Fitting a minibinder to a phytoene/squalene synthase family protein

How do you cover a greasy surface that has charged groups scattered around it? That was the problem posed by this site on a phytoene/squalene synthase family protein from Flavobacteriales. Its helices presented leucines, isoleucines and aromatic rings alongside acidic and basic side chains, and burying any polar group costs energy unless a partner replaces the water it loses. Every structure and outcome here was computed, and none was measured.

The target sequence, possibly a single domain, was: MKEIFDIVSYRSSEITTKLYSTSFSLGIKALDRELHKPIYAIYGFVRLADEIVDTFHNFDKETLLSKFKHDTHESIKDKISLNPILNSFQDVVNSYNIDLDLVDTF

The starting design, a minibinder of 91 residues, was: DEKYRRYLELFLILALLFLQFLAELARFRKEGPSDEEFREAVREELVEWQERVREVVKEFDPEDDEHFLILDAMFIAAYEEYEDDEDDEEQ

The two are predicted to dock like this:
């Protein structure tokens, strides 16, 4: 069941990336295939954060951003998130041992 | 695994800094600059950003420009998305 959810999570990040930019999605295909899924996961995370700042202006941005930061850290610690975008992102961070200081920068 | 970790960390760093760049421009936009002042600020920041990208990519993979081209395409796509939204609203 977690394996299927992880598949759904990475597909959600891929779909998110492709919906926001066709040119960026085509660029990803020129990278080594092993980088495709991780790059989609990272970009989906960045785009979600960007929507909080720029797109969701009819909502409470400070509360949404604070929750997003908290959920990001919790997902990495717990090695799972019910948010598919955060779930694929945490899987990349944990699988590749990405420096947590970089994640804390945002 | 080590090779991919470095590329993914590079990508994450640049993506987060690019998000910060977009947030700073959005904040400057709210201050009420003229359209010309805003476009000049965007141009100046993009030049500095692209130079930083070139430096970081060359440190990580000096043999190949392919990853630089991909990272550059990511920023172009993100910027084009920003421009398309504004153009659609004015039309």
């Amino acid at each position: 069941m977690k394996e299927i959810f992880d598949i759904v999570s990475y597909r959600s990040s891929e779909i998110t990336t492709k919906l926001y930019s066709t040119s960026f999605s085509l660029g990803i295909k020129a990278l080594d295939r092993e980088l495709h899924k991780p790059i989609y996961a990272i970009y989906g995370f960045v785009r979600l954060a960007d929507e909080i700042v720029d797109t969701f202006h009819n909502f409470d941005k400070e509360t949404l951003l604070s929750k997003f930061k908290h959920d990001t850290h919790e997902s990495i610690k717990d090695k799972i998130s019910l948010n598919p975008i955060l779930n694929s992102f945490q899987d990349v961070v944990n699988s590749y041992n990405i420096d947590l200081d970089l994640v804390d920068t945002f | 695994d080590e090779k991919y970790r470095r590329y993914l960390e590079l990508f994450l760093i640049l993506a987060l800094l690019f998000l910060q760049f977009l947030a700073e421009l959005a904040r400057f936009r709210k201050e009420g600059p003229s359209d010309e002042e805003f476009r000049e600020a965007v141009r100046e920041e993009l030049v500095e950003w692209q130079e930083r990208v070139r430096e970081v990519v060359k440190e990580f993979d000096p043999e190949d420009d392919e990853h630089f081209l991909i990272l550059d395409a990511m920023f172009i796509a993100a910027y084009e998305e920003y421009e398309d939204d504004e153009d659609d609203e004015e039309q």

The binder met the target with its first and third helices. A script chose the mutations, always in the binder, and each variant was built on the best design so far and compared with it.

We began with H67Q, in the third helix, where the histidine rested against the target's L31. Relative to the start, the prediction was far better, and the mutation was kept. Glutamine still touched L31, but it also hydrogen bonded to both the backbone and the side chain of the target's D32. Its flexible amide probably suited this loop because it could reach those polar partners without giving up the leucine.

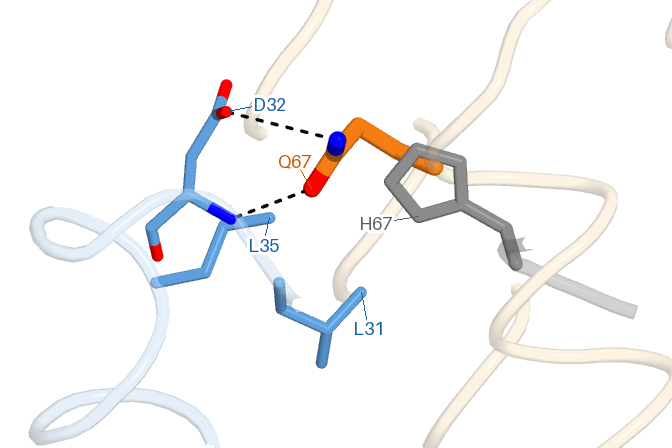
H67Q beside the target's L31, D32 and L35, with the old side chain in gray, the new one in orange and target residues in blue. Here and below, any dashes link polar atoms that lie close in one sampled model; some don't hold up in repeat predictions, and the text doesn't count them.

Next came D1V, F11I, L19W and Q67F. The binder's D1 only grazed the target's Y96, while in the first helix F11 nestled among the target's F24, I39, I42 and Y43, and L19 lay against V46 and D50. Q67 held the loop we just saw. So here was the deal with this variant: it was predicted to bind far worse. Tryptophan added contacts with the target's A49 and V53, but isoleucine reached only I39, and phenylalanine made no lasting contact. The lost ring at 11 and the lost hydrogen bonds at 67 were both plausible causes.

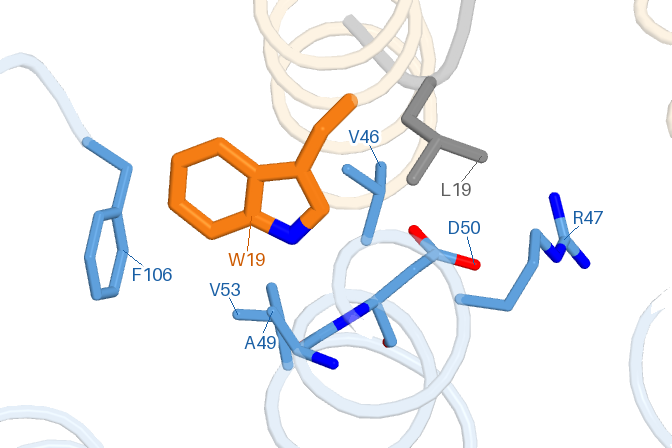
L19W with the target's V46, R47, A49, D50, V53 and F106.

Then we had F11L, L19I, L71M and A77V. F11 and L19 sat as before; in the third helix, L71 touched the target's L31 and A77 had no regular partner. From what the model said, the set likely weakened binding greatly. Methionine kept L31, valine found nothing, and isoleucine added the target's R47. Leucine at 11 held I39 and I42 but lost the target's F24 and Y43, hinting again that an aromatic ring was needed to span that patch.

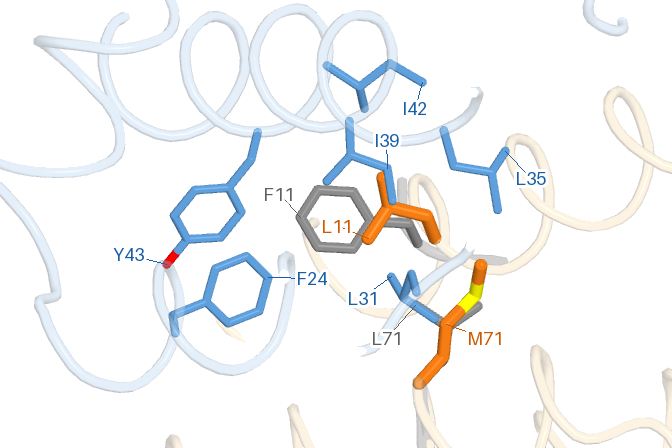
F11L and L71M with the target's F24, L31, L35, I39, I42 and Y43.

E9Q and M74A changed both helices at once. The glutamate lay along the target's I98 and L102 and hydrogen bonded to the backbone of D99; the methionine covered the target's F24, G27 and L31. Against the best design so far, the pair was computed to be far worse. Glutamine preserved the glutamate's contacts, whereas alanine kept only F24, and the binder's Q67 lost its backbone hydrogen bond. That cast suspicion on the shortened methionine.

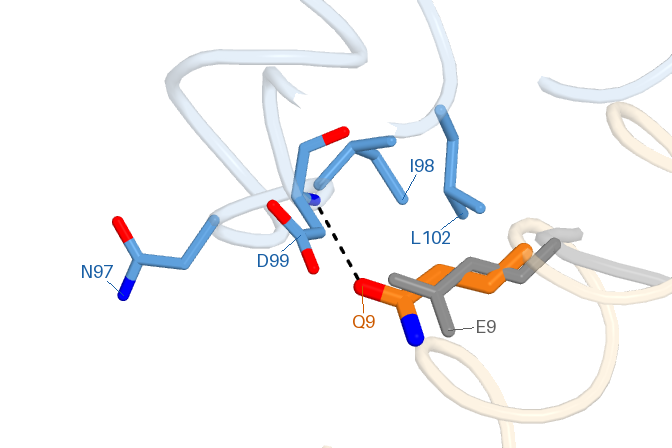
E9Q with the target's N97, I98, D99 and L102.

Another variant combined L12Q, L19V, F75D and E81V. On the target, L12 touched I42, L19 touched V46 and D50, F75 touched F24, and E81 hydrogen bonded to S23. This one was expected to bind far worse. The model could not place it reliably, so there were no new contacts to read. Putting polar groups against hydrophobic partners while removing hydrogen bonds may have been too costly.

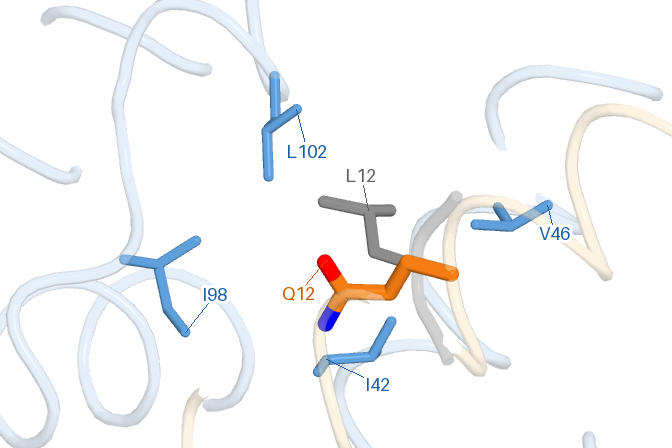
L12Q, laid onto the earlier design's pose, with the target's I42, V46, I98 and L102.

Now take L8S with L19I. In the first helix, L8 sat in a pocket formed by the target's L35, P38, I39, I42 and Y96, and L19 still lay on V46 and D50. The model suggested a large loss of binding, again with no trustworthy placement. A small, polar serine would presumably leave that pocket underfilled, although the second mutation could have contributed.

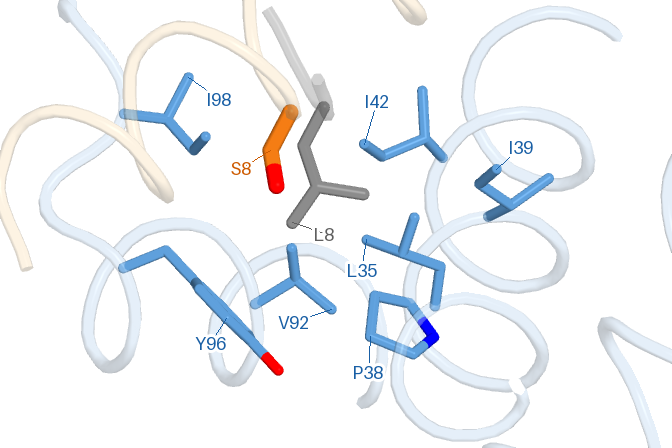
L8S, laid onto the earlier design's pose, with the target's L35, P38, I39, I42, V92, Y96 and I98.

L8K, F11E, L12R and K30E followed. The first three replaced neighboring hydrophobic residues that all touched the target's I42, while K30 only brushed the target's H57. The computed verdict was far worse, and the binder's position was uncertain. Charges are expensive to strip of water, and this nonpolar surface probably offered little in return.

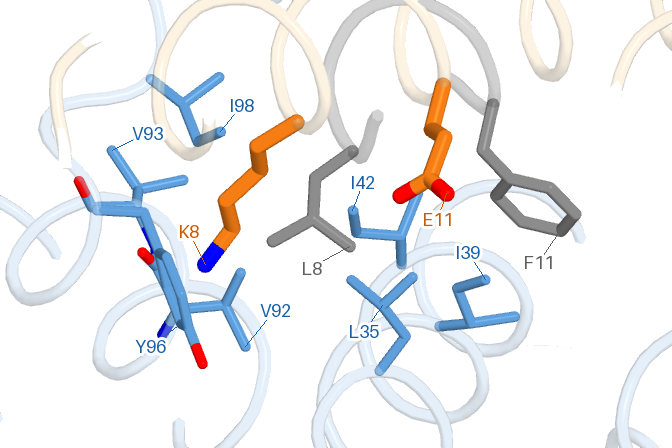
F11E and L8K, laid onto the earlier design's pose, with the target's L35, I39, I42, V92, V93, Y96 and I98.

Staying in the first helix, we came to Y7L, A15L, L16Q and L19V. Their original partners on the target were L35 for Y7, V46 for A15, F106 for L16, and V46 and D50 for L19. This variant was predicted to bind better, and all four mutations were carried forward. Leucine at 15 extended to the target's F24 and Y43, and glutamine hydrogen bonded to T105 and the backbone of L102. Positions 7 and 19 actually made less contact. Filling space beside the aromatic rings and pairing with polar groups may both have helped, but no variant separated them.

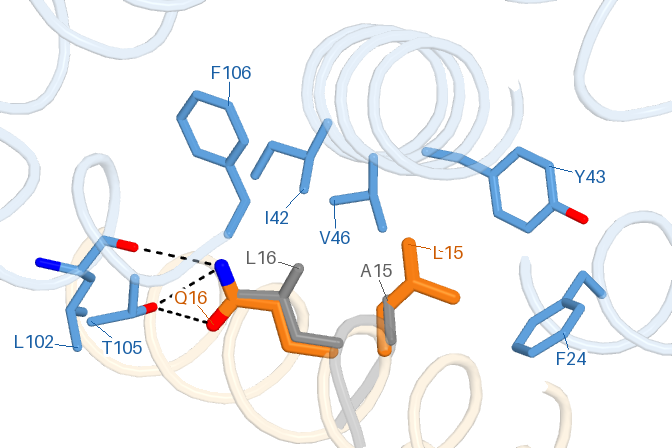
L16Q and A15L with the target's F24, I42, Y43, V46, L102, T105 and F106.

L8N came alone, replacing the leucine in the pocket between the target's L35 and Y96. By the model's account, it likely diminished binding sharply, and no dependable complex emerged. Here the loss belonged to one position. Asparagine is close to leucine in size, so the probable trouble was a polar amide among greasy walls.

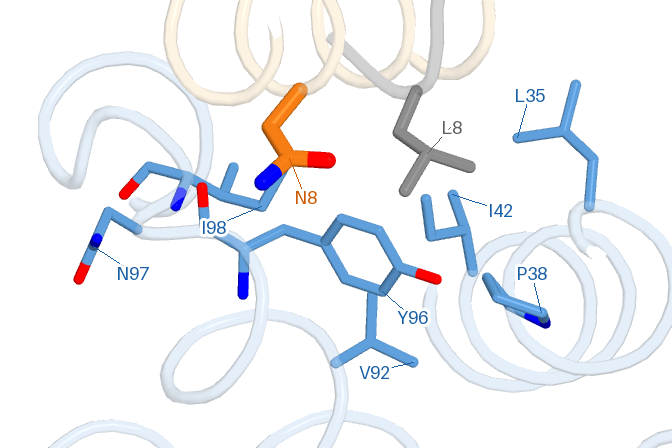
L8N, laid onto the earlier design's pose, with the target's L35, P38, I42, V92, Y96, N97 and I98.

E9Q and M74A then returned on the updated design. E9 had the same partners as before, and M74 now covered the target's I28 as well as F24, G27 and L31. Compared with the best design so far, the prediction was worse. Glutamine again kept its contacts, while alanine reached only G27, presumably leaving hydrophobic surface uncovered.

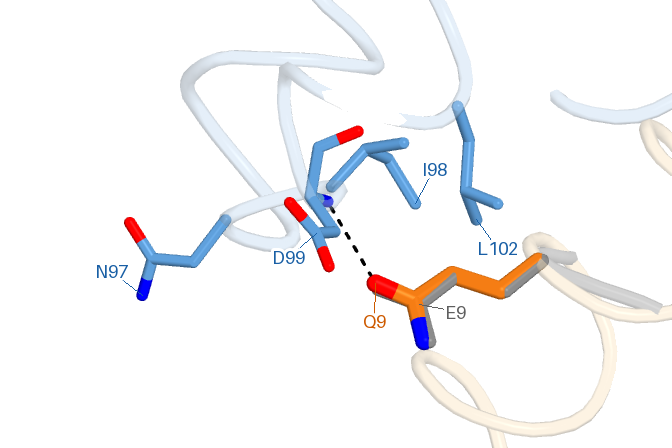
E9Q, from the paired variant, with the target's N97, I98, D99 and L102.

What about E9Q by itself, at the position touching the target's I98, D99 and L102? It was predicted to bind about the same, and was not kept. The hydrophobic contacts and backbone hydrogen bond survived, so the charge seemed dispensable. That made M74A the likely source of the loss in the pair.

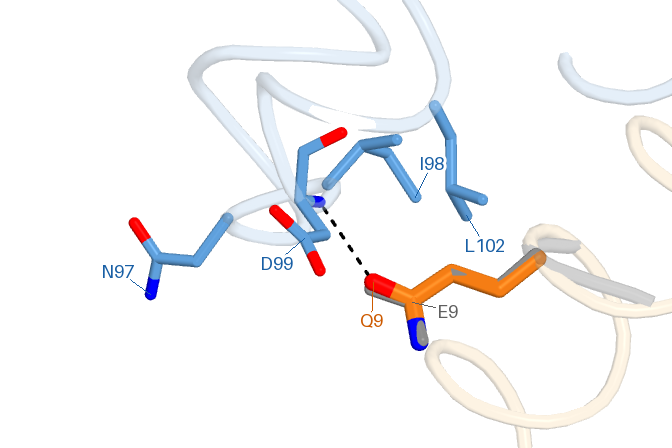
E9Q alone with the target's N97, I98, D99 and L102.

The next variant carried L8E, I70L, F75L and E81D. L8 filled its pocket, and in the third helix I70 touched the target's A30 and L31, F75 touched F24, and E81 bonded to S23. The model pointed to much weaker binding and gave no reliable arrangement. A charge at 8 fitted the earlier pattern, which left us little to learn about the three conservative mutations.

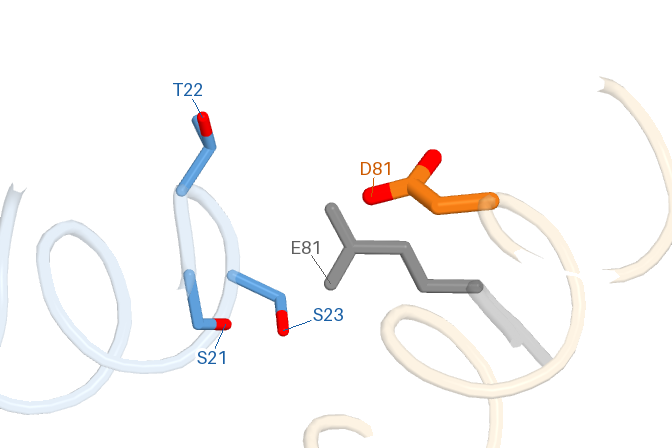
E81D, laid onto the earlier design's pose, with the target's S21, T22 and S23.

Then came L8V, V19L, Q67L and I70K. Besides the pocket leucine, these replaced a valine touching the target's D50, the glutamine bonded to D32, and the isoleucine on A30 and L31. The modelled outcome was worse. Leucine at 19 regained the target's V46, but valine at 8 touched only I42 and I98, leucine at 67 left the loop, and lysine merely skimmed A30. Unlike the variants with polar residues at 8, this one could still be placed, perhaps because valine remained hydrophobic.

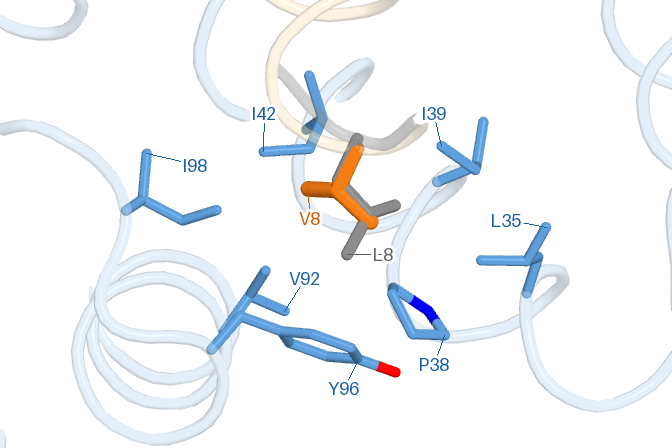
L8V with the target's L35, P38, I39, I42, V92, Y96 and I98.

F60Y took us to the second helix, where the phenylalanine had no consistent contact with the target. This variant was expected to bind about the same, and was set aside. Tyrosine made no contact either, so its hydroxyl presumably had nothing to offer the interface.

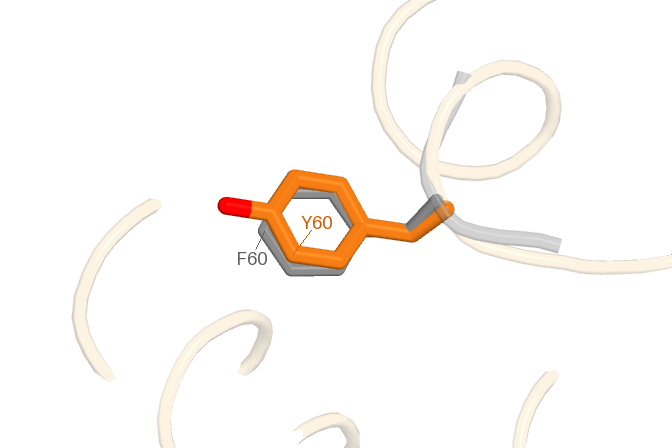
F60Y, with no target residue close enough to be drawn.

M74A appeared with F75L, at neighboring positions that both touched the target's F24, with the methionine also spanning G27, I28 and L31. According to the model, the pair likely reduced binding a great deal. Leucine still met F24, but alanine lost I28 and L31, and the binder's F18 lost its contact with F24. Shrinking both side chains probably loosened the fit around that ring.

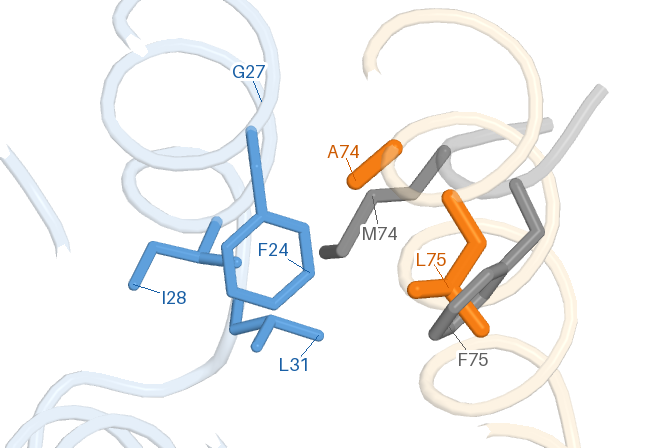
M74A and F75L with the target's F24, G27, I28 and L31.

I13V and L22Q both lay in the first helix, where I13 touched the target's L102 and L22 hardly reached R47. Against the best design so far, the prediction was better, and both were kept. Valine retained L102, glutamine hydrogen bonded to R47, and the binder's R27 gained a salt bridge with the target's D54. An amide plausibly suited arginine better than leucine had, though neither mutation was tested alone.

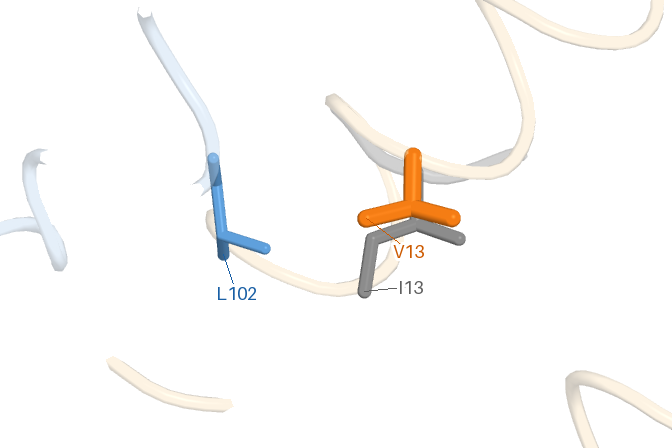
I13V with the target's L102.

That was the best design overall, carrying Y7L, I13V, A15L, L16Q, L19V, L22Q and H67Q. Its modelled interface was confident, and it was predicted to bind far better than the start.

Its sequence was: DEKYRRLLELFLVLLQLFVQFQAELARFRKEGPSDEEFREAVREELVEWQERVREVVKEFDPEDDEQFLILDAMFIAAYEEYEDDEDDEEQ

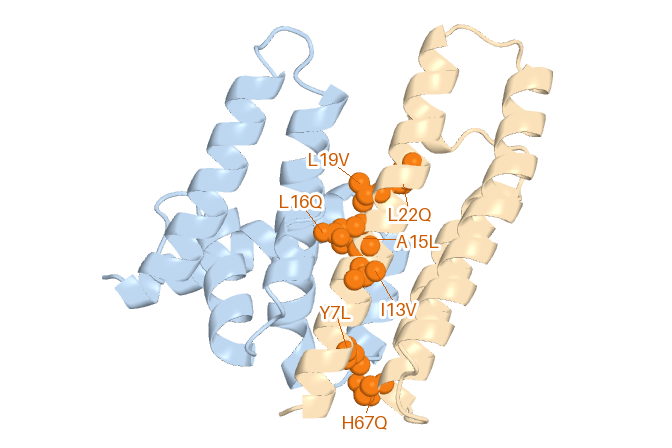
The final complex, with the target in pale blue, the binder in pale orange and side chains differing from the start as orange spheres.

So what did this target want? The predictions favored a hydrophobic center on the binder: leucine at 8 in the pocket, phenylalanine at 11 across the target's F24 and Y43, and a long methionine at 74. Leucines at 12 and 15 and phenylalanine at 75 completed that surface, on less direct evidence. Around it, they favored glutamines with hydrogen bonding partners, most clearly at 67 against the target's D32, and more tentatively at 16 and 22 against T105 and R47. Position 9 tolerated losing its charge, and position 60 a hydroxyl. What the predictions argued against was putting polar or charged groups in the center, especially at 8, shrinking the side chains at 11 or 74, or trading the amide at 67 for a greasy side chain.